The starting design was an 82-residue helical minibinder against a DUF2188 domain-containing protein from Pseudomonadales. All structures and outcomes described here were predicted by computer, and none has been tested experimentally.

Target sequence: METYHITREANRWLLREEGDPRVLIETASREAALEQARDYMKLRTATVKVHGSDGEVEEERHYPQEQNPRATGG

Starting binder sequence: GSITKKEIVDRIVERIEEKEAKNPRQLQDAVMDVLFEVRKESGDKIHINWGNFNYLLRLFVEGKISAEDLKAAFEKLMEELQ

The predicted pose of the binder on its target:
């Protein structure tokens, strides 16, 4: 299982794999970073730790997501 | 000099075929490896839309499109990059 981080640096939001300094996704907003990370992780098994502006982890997202959506009819 | 979108796409498809990528993780890794190399060689940051790229990568692995089709589709998607 792989671990990734979404962090804010210089008014940009970055996705990186833990232990790897290379930037996989770079966006102008937290919401855009989450959206692109969600799409990127649809094909992977991973945990994404989302950091706040203060640098602390505010939430974790696990992929693949649990399939218990209240909006999906089928 | 700078690298063209076509050269980037050609490298991506060649990397995918060279590795005989069979699963989605390998496909995305091949894409990112090329983009990291481009940044190191030319300094260009390439941003892609993973929703669109994932869809095309899946079709390619399933054998529903050819490597030529994948190249053409990626080139079209990358025309939207800055």
């Amino acid at each position: 299982m792989e671990t990734y981080h979404i962090t804010r640096e210089a008014n940009r939001w970055l996705l990186r794999e833990e232990g790897d300094p290379r930037v996989l996704i770079e966006t102008a907003s937290r919401e855009a970073a989450l959206e692109q990370a969600r799409d990127y992780m649809k094909l992977r098994t991973a945990t994404v730790k989302v950091h706040g502006s203060d640098g602390e982890v505010e939430e974790e997202r696990h992929y693949p997501q649990e399939q218990n959506p209240r909006a999906t009819g089928g | 000099g700078s690298i063209t979108k076509k050269e980037i796409v050609d490298r991506i498809v060649e990397r995918i075929e060279e590795k005989e990528a069979k699963n989605p993780r390998q496909l995305q890794d091949a894409v990112m490896d090329v983009l990291f190399e481009v940044r190191k060689e030319s300094g260009d940051k390439i941003h892609i839309n993973w929703g669109n790229f994932n869809y095309l990568l899946r079709l390619f692995v399933e054998g529903k499109i050819s490597a030529e089709d994948l190249k053409a589709a990626f080139e079209k998607l990358m025309e939207e990059l800055q």

The binder met the target mainly through its second and third helices. On helix 2, Pro24 rested on target Leu43, while Gln28 lay against target Tyr40, Leu43 and Arg44, hydrogen bonding to Arg44 and the Tyr40 backbone. Binder Arg25 and Asp29 formed salt bridges with target Glu2 and Arg44, respectively. Farther along, Met32 covered target Leu24, and Phe36 spanned target Arg22, Val23 and Leu24.

In the binder's connecting loop, Lys45 and His47 reached target Glu26. On helix 3, Trp50 sat against target Ile25, Asp39 and Tyr40, with its backbone hydrogen bonded to Gln36. Binder Asn54 bonded to the backbone of target Asp39 and touched Leu43. This design served as the first parent sequence.

Variant D29I/D33W/F36Y underperformed the parent sequence by a wide margin in silico. No reliable pose emerged, so its new contacts could not be read. The mutations removed the acid paired with target Arg44, put a bulky ring near target Arg22 and added a hydroxyl to the ring covering Arg22 through Leu24. Any of these could have been responsible, and none was kept.

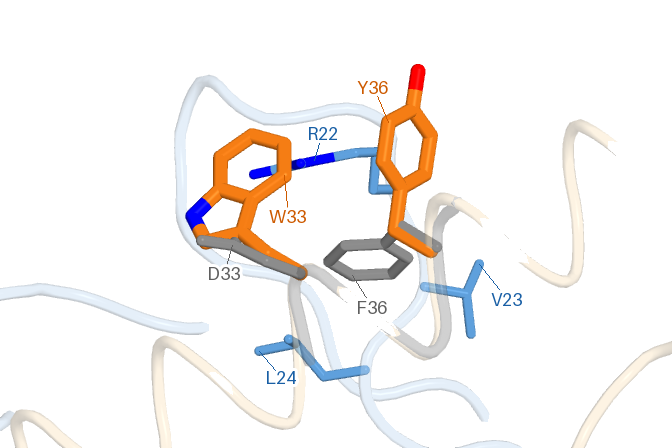
F36Y and D33W, overlaid on the parent's pose beside target Arg22, Val23 and Leu24, with old side chains in gray, new ones in orange and target residues in blue. Each close-up shows one of several predicted models, with close polar atoms joined by dashes; the discussion ignores those that don't recur across predictions.

With R25N/W50Y/N54F, the modelled interaction got much weaker, and the variant was dropped. It could not be placed on the target with confidence. Binder Asn25 lacked the charge that had paired with target Glu2, Tyr50 offered a smaller ring than tryptophan, and the Phe54 side chain could not hydrogen bond to the target Asp39 backbone. Their separate costs were unknown.

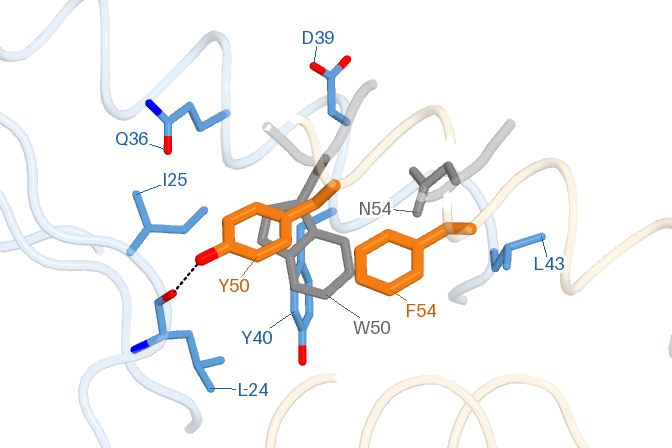
W50Y and N54F, with target residues including Ile25, Asp39, Tyr40 and Leu43.

K40E/I46V/I48V/R58I was predicted to bind better and became the parent sequence. Binder Arg58 had made no lasting contact, whereas Ile58 settled against target Leu43, plausibly extending the hydrophobic cover over that leucine. The other mutated positions stayed off the target or at its fringe. Elsewhere, binder Arg39 gained a hydrogen bond to the target Val23 backbone and the binder Gly51 backbone gained one to target Asp39, while Gln28 lost its packing against target Arg44. The benefit could not be assigned to one mutation.

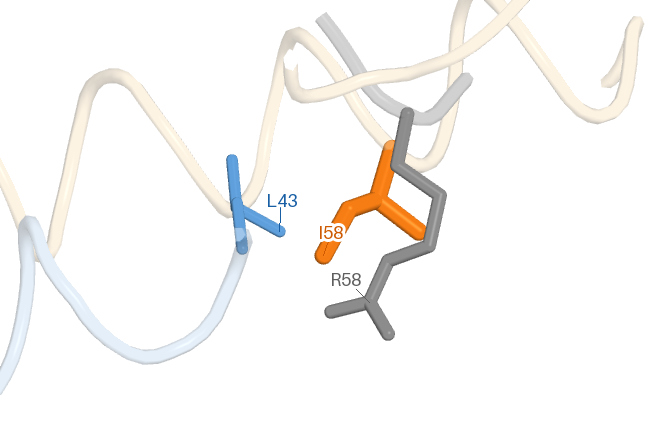
R58I next to target Leu43.

F36V/K45P outperformed that parent in silico, and both mutations were carried forward. Binder Val36 touched target Arg22 and Leu24 as the phenylalanine had, suggesting that a compact hydrophobic group sufficed. Pro45 exchanged the lysine's salt bridge with target Glu26 for simple packing. Salt bridges appeared between binder Asp33 and target Arg22 and between binder Arg25 and target Glu2, although the recently gained hydrogen bonds from Arg39 and Gly51 disappeared. The smaller valine may have eased access to Arg22, or proline may have steadied the loop.

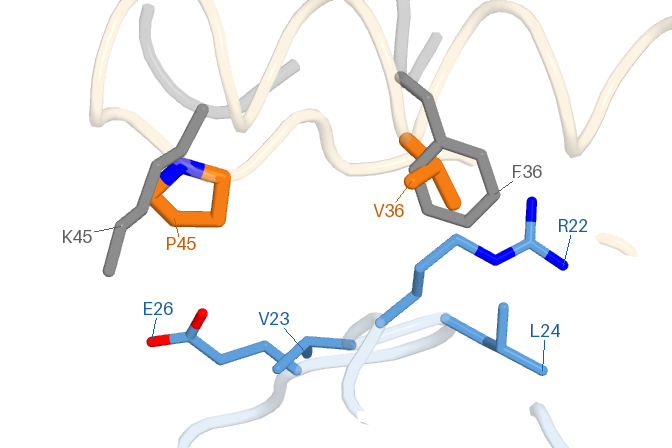
F36V and K45P alongside target Arg22, Val23, Leu24 and Glu26.

Q28L/V48L/W50F/I65A was predicted to bind far worse and was set aside. It yielded no trustworthy pose. Leucine at binder position 28 could not reproduce the glutamine's hydrogen bonds to target Tyr40 and Arg44, and Phe50 had less surface to lay across target Ile25, Asp39 and Tyr40. These seemed the likelier causes, since binder Val48 and Ile65 had made little or no contact.

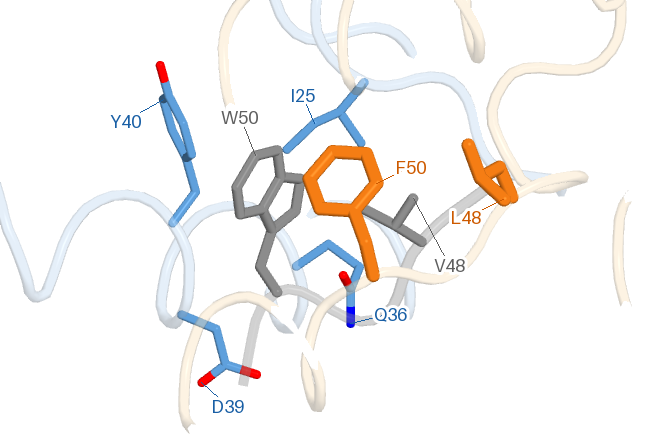
W50F and V48L, superimposed on the parent's pose near target Ile25, Gln36, Asp39 and Tyr40.

For M32V/W50E/N54R, the modelled interaction became far weaker, leaving the parent sequence in place. The binding arrangement was too uncertain to interpret. Binder Met32 and Trp50 had both lain against target Tyr40, so shortening one and making the other acidic probably stripped away nonpolar packing. Glu50 might also have been repelled by target Asp39, and Arg54 may have been too long to keep the asparagine's bond to that residue's backbone.

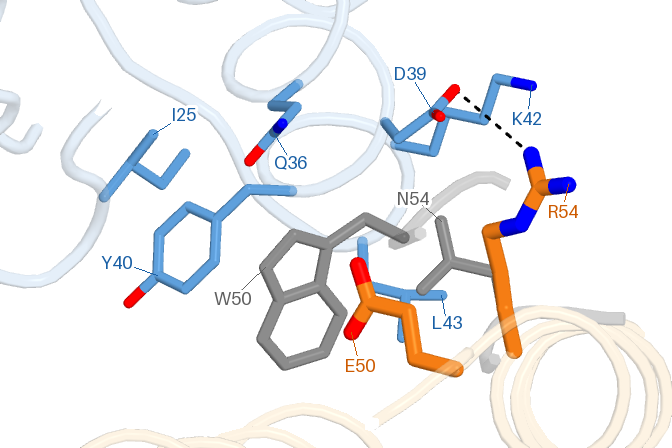
N54R and W50E among target Ile25, Gln36, Asp39, Tyr40, Lys42 and Leu43.

Variant Q28M/D29K/E40L/P45L heavily underperformed in silico and was discarded. No dependable complex was obtained. In the parent, binder Gln28 and Asp29 had held target Arg44 through a hydrogen bond and a salt bridge. Methionine lacked the amide, and lysine brought a positive charge that would be expected to repel the arginine. Effects from the two leucines could not be excluded.

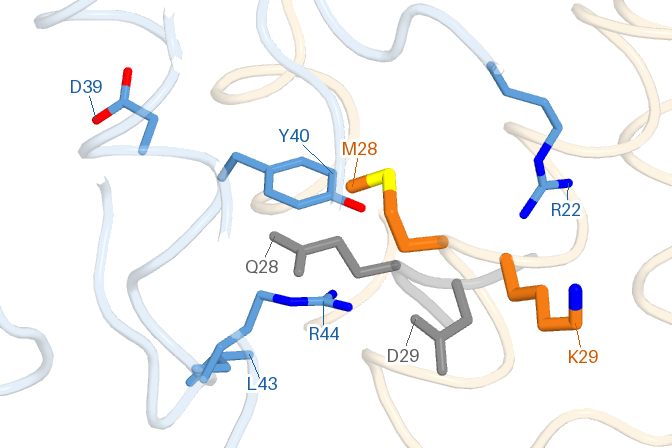
Q28M and D29K, with target residues including Tyr40, Leu43 and Arg44.

L35I/G51S/L57I made the modelled interaction stronger and was adopted as the parent sequence. The mutated residues' own contacts did little to explain this: Ile35 stayed off the target, Ser51 grazed target Asp39 as glycine had, and Ile57 only brushed target Leu43. Nearby, binder Arg39 gave up target Val23 and Glu26 for a hydrogen bond to the Leu24 backbone, Ile58 regained its contact with target Leu43, and Pro45 left Glu26. A subtle adjustment of the binder's helices was one possible reason.

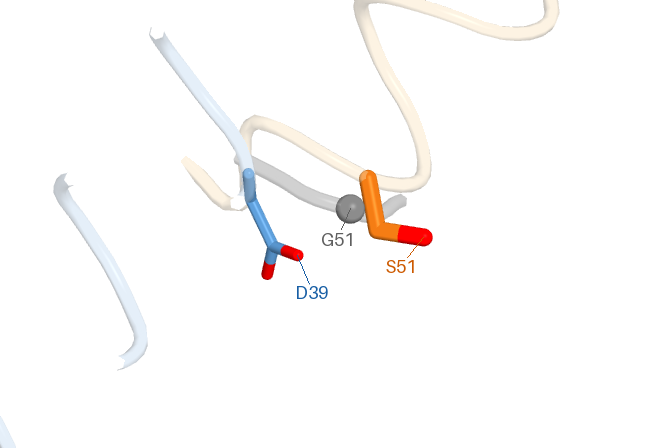
G51S beside target Asp39.

M32Y/W50M was predicted to bind much worse and was not retained. Binder Tyr32 kept the methionine's contacts with target Leu24 and Tyr40 and added Ile25. Met50, however, made no persistent contact where tryptophan had covered target Asp39 and Tyr40. New polar contacts from binder Arg39 and Ser51 did not compensate. Loss of the broad indole ring was a plausible cause, though the tyrosine may have contributed.

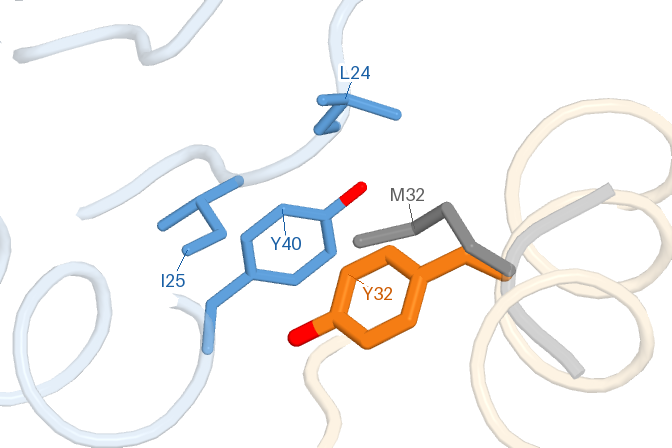
M32Y with target Leu24, Ile25 and Tyr40.

With Q28E/D29E/W50R/I58V, the modelled interaction weakened sharply, and the parent sequence stood. The variant had no credible pose. Although an extra acid near target Arg44 might seem complementary, binder Glu28 lacked the amide hydrogen suited to bonding with the target Tyr40 backbone. Arg50 replaced an aromatic face with a flexible, charged chain, and Val58 had less reach toward target Leu43. Any of these, or the longer Glu29, could have mattered.

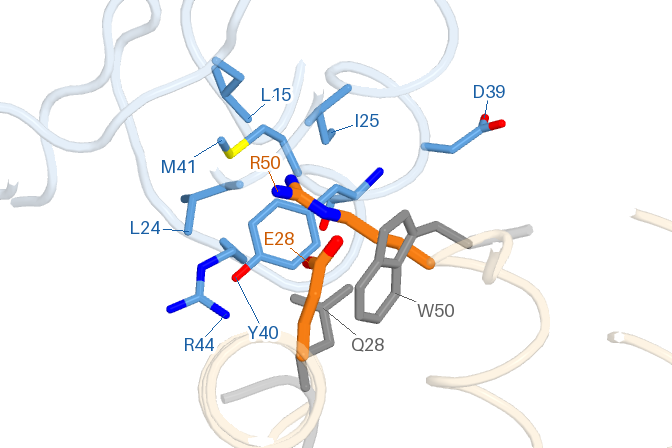
Q28E and W50R, laid onto the parent's pose, with target residues including Ile25, Asp39, Tyr40 and Arg44.

G1N/Y55K performed about the same as the parent sequence in silico and was not taken forward. Neither binder position held a lasting target contact before or after mutation, which fitted the neutral result.

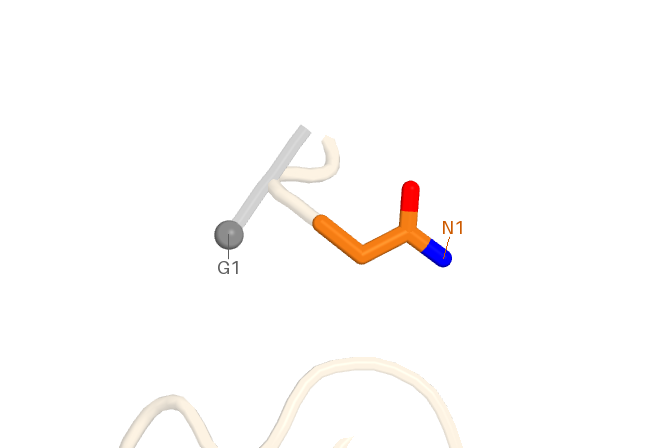
G1N, with no target residue near enough to draw.

V61A/A73G/L81S left predicted binding essentially unchanged, so the parent sequence was kept. Old and new side chains alike lay off the interface. Binder Ile57 came to rest on target Leu43 and Gln28 stopped packing against target Arg44, with no evident net effect.

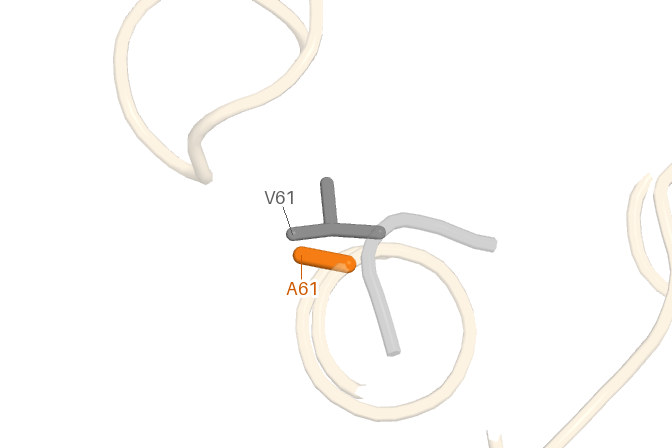
V61A, with no target residue within drawing range.

Variant Q28N/R39K/S51D/I58K underperformed in silico and was dropped. Binder Asn28 preserved the hydrogen bonds to target Tyr40 and Arg44, but the shorter side chain no longer lay against Leu43 or Arg44. Lys39 lost the arginine's bond to the target Leu24 backbone, and Lys58 lost contact with target Leu43. Asp51 gained a salt bridge to target Lys42 but sat close to the like-charged Asp39. Keeping an amide at position 28 may explain why the decline was milder than in other variants mutated there, although the accompanying mutations differed.

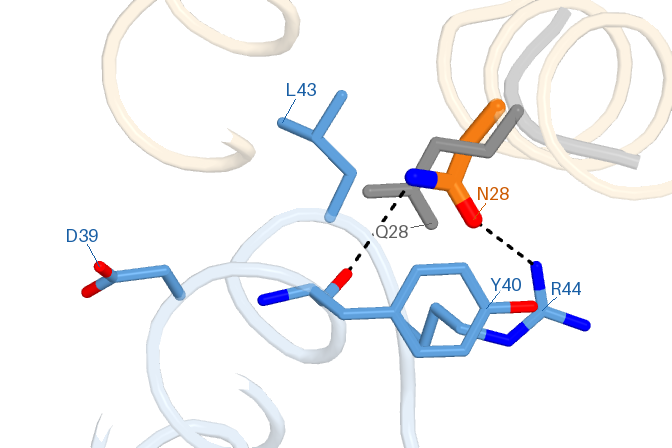
Q28N near target Asp39, Tyr40, Leu43 and Arg44.

R15K/A73G was predicted to bind about as well as the parent sequence, which it did not replace. These positions, on binder helices 1 and 4, had no sustained contact with the target in either form. A hydrogen bond gained between binder Arg39 and the target Val23 backbone brought no apparent advantage.

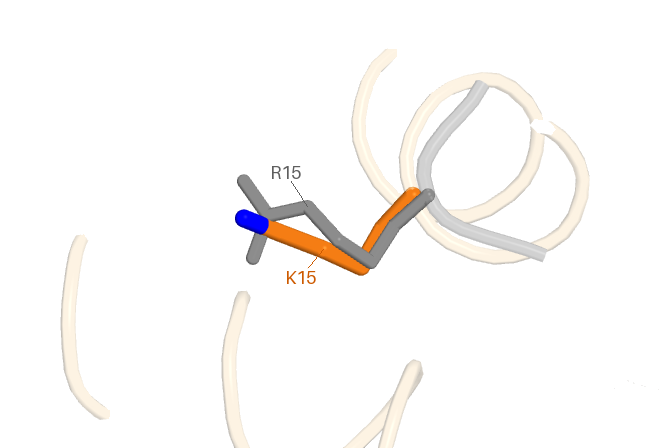
R15K, with no target residue close enough to appear.

V36F/R39E made the modelled interaction much weaker and was not kept. The restored Phe36 touched target Arg22 and Leu24, as valine had, but the salt bridge from binder Asp33 to Arg22 vanished. This echoed that bridge's arrival with F36V/K45P and suggested interference from the ring. Binder Glu39 merely skimmed target Val23, losing the arginine's hydrogen bond to the Leu24 backbone. Added contacts from binder His47 and Trp50 did not offset the pair's cost.

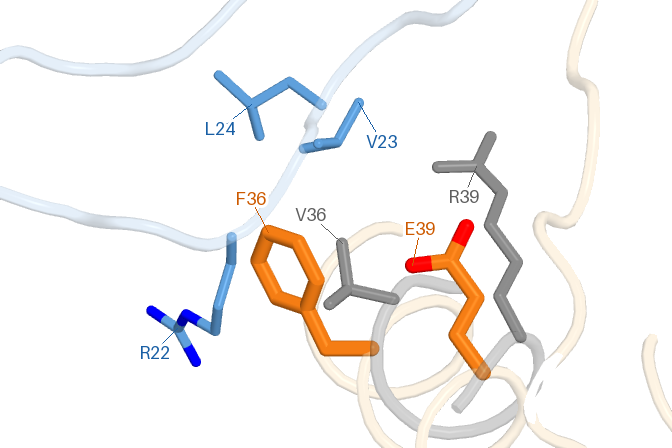
V36F and R39E beside target Arg22, Val23 and Leu24.

P24G/D33Q greatly underperformed in silico, and neither mutation was adopted. Binder Gly24 scarcely reached target Leu43, where the proline ring had rested, and may also have loosened the start of helix 2. Neutral Gln33 lost the salt bridge to target Arg22. Binder Trp50 picked up contacts with target Ile25 and Gln36, but either loss could have outweighed them.

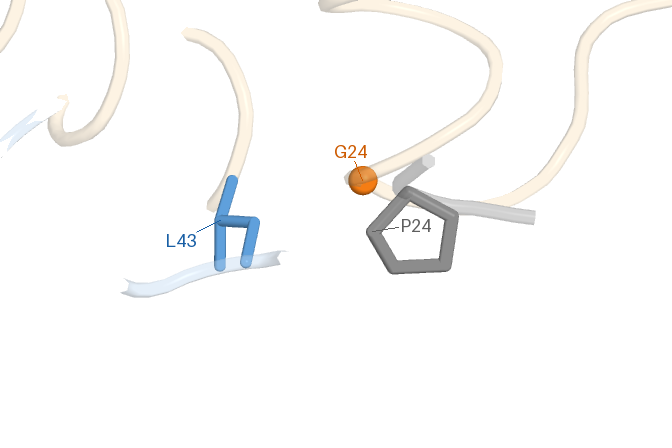
P24G next to target Leu43.

The best design overall was the parent sequence established by L35I/G51S/L57I. It carried L35I/F36V/K40E/K45P/I46V/I48V/G51S/L57I/R58I relative to the start, was predicted to bind far better than the starting design, and had a confidently modelled interface.

Final binder sequence: GSITKKEIVDRIVERIEEKEAKNPRQLQDAVMDVIVEVREESGDPVHVNWSNFNYLIILFVEGKISAEDLKAAFEKLMEELQ

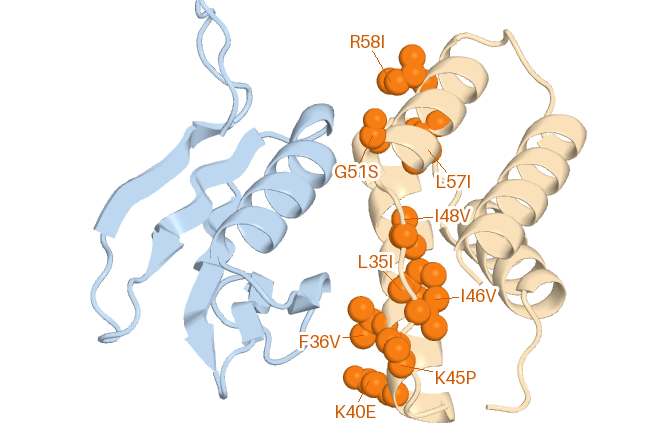
The whole final complex, with the target in pale blue, the binder in pale orange and side chains that differ from the start as orange spheres.

Taken together, the predictions favored a binder that covered target Leu24, Tyr40 and Leu43 with nonpolar surface and surrounded them with well-placed polar groups. On the binder, that meant a broad aromatic Trp50 over target Asp39 and Tyr40, a flexible Met32 across Leu24 and Tyr40, a compact Val36 by Arg22 and Leu24, and Pro24 and Ile58 against Leu43. The amides of binder Gln28 and Asn54, along with Arg39, supplied hydrogen bonds to the target backbone, with glutamine long enough to pack against Leu43 as well. Acidic Asp29 and Asp33 on the binder matched target Arg44 and Arg22.

The predictions disfavored every variant that replaced binder Trp50 or Gln28, even conservatively. They also disfavored those that removed either aspartate, exchanged Pro24, Arg39 or Asn54, or returned a large ring to position 36. Because mutations always came in groups, these individual preferences remained inferences. Substitutions away from the interface, at binder positions 1, 15, 55, 61, 73 and 81, were tolerated but offered no predicted gain.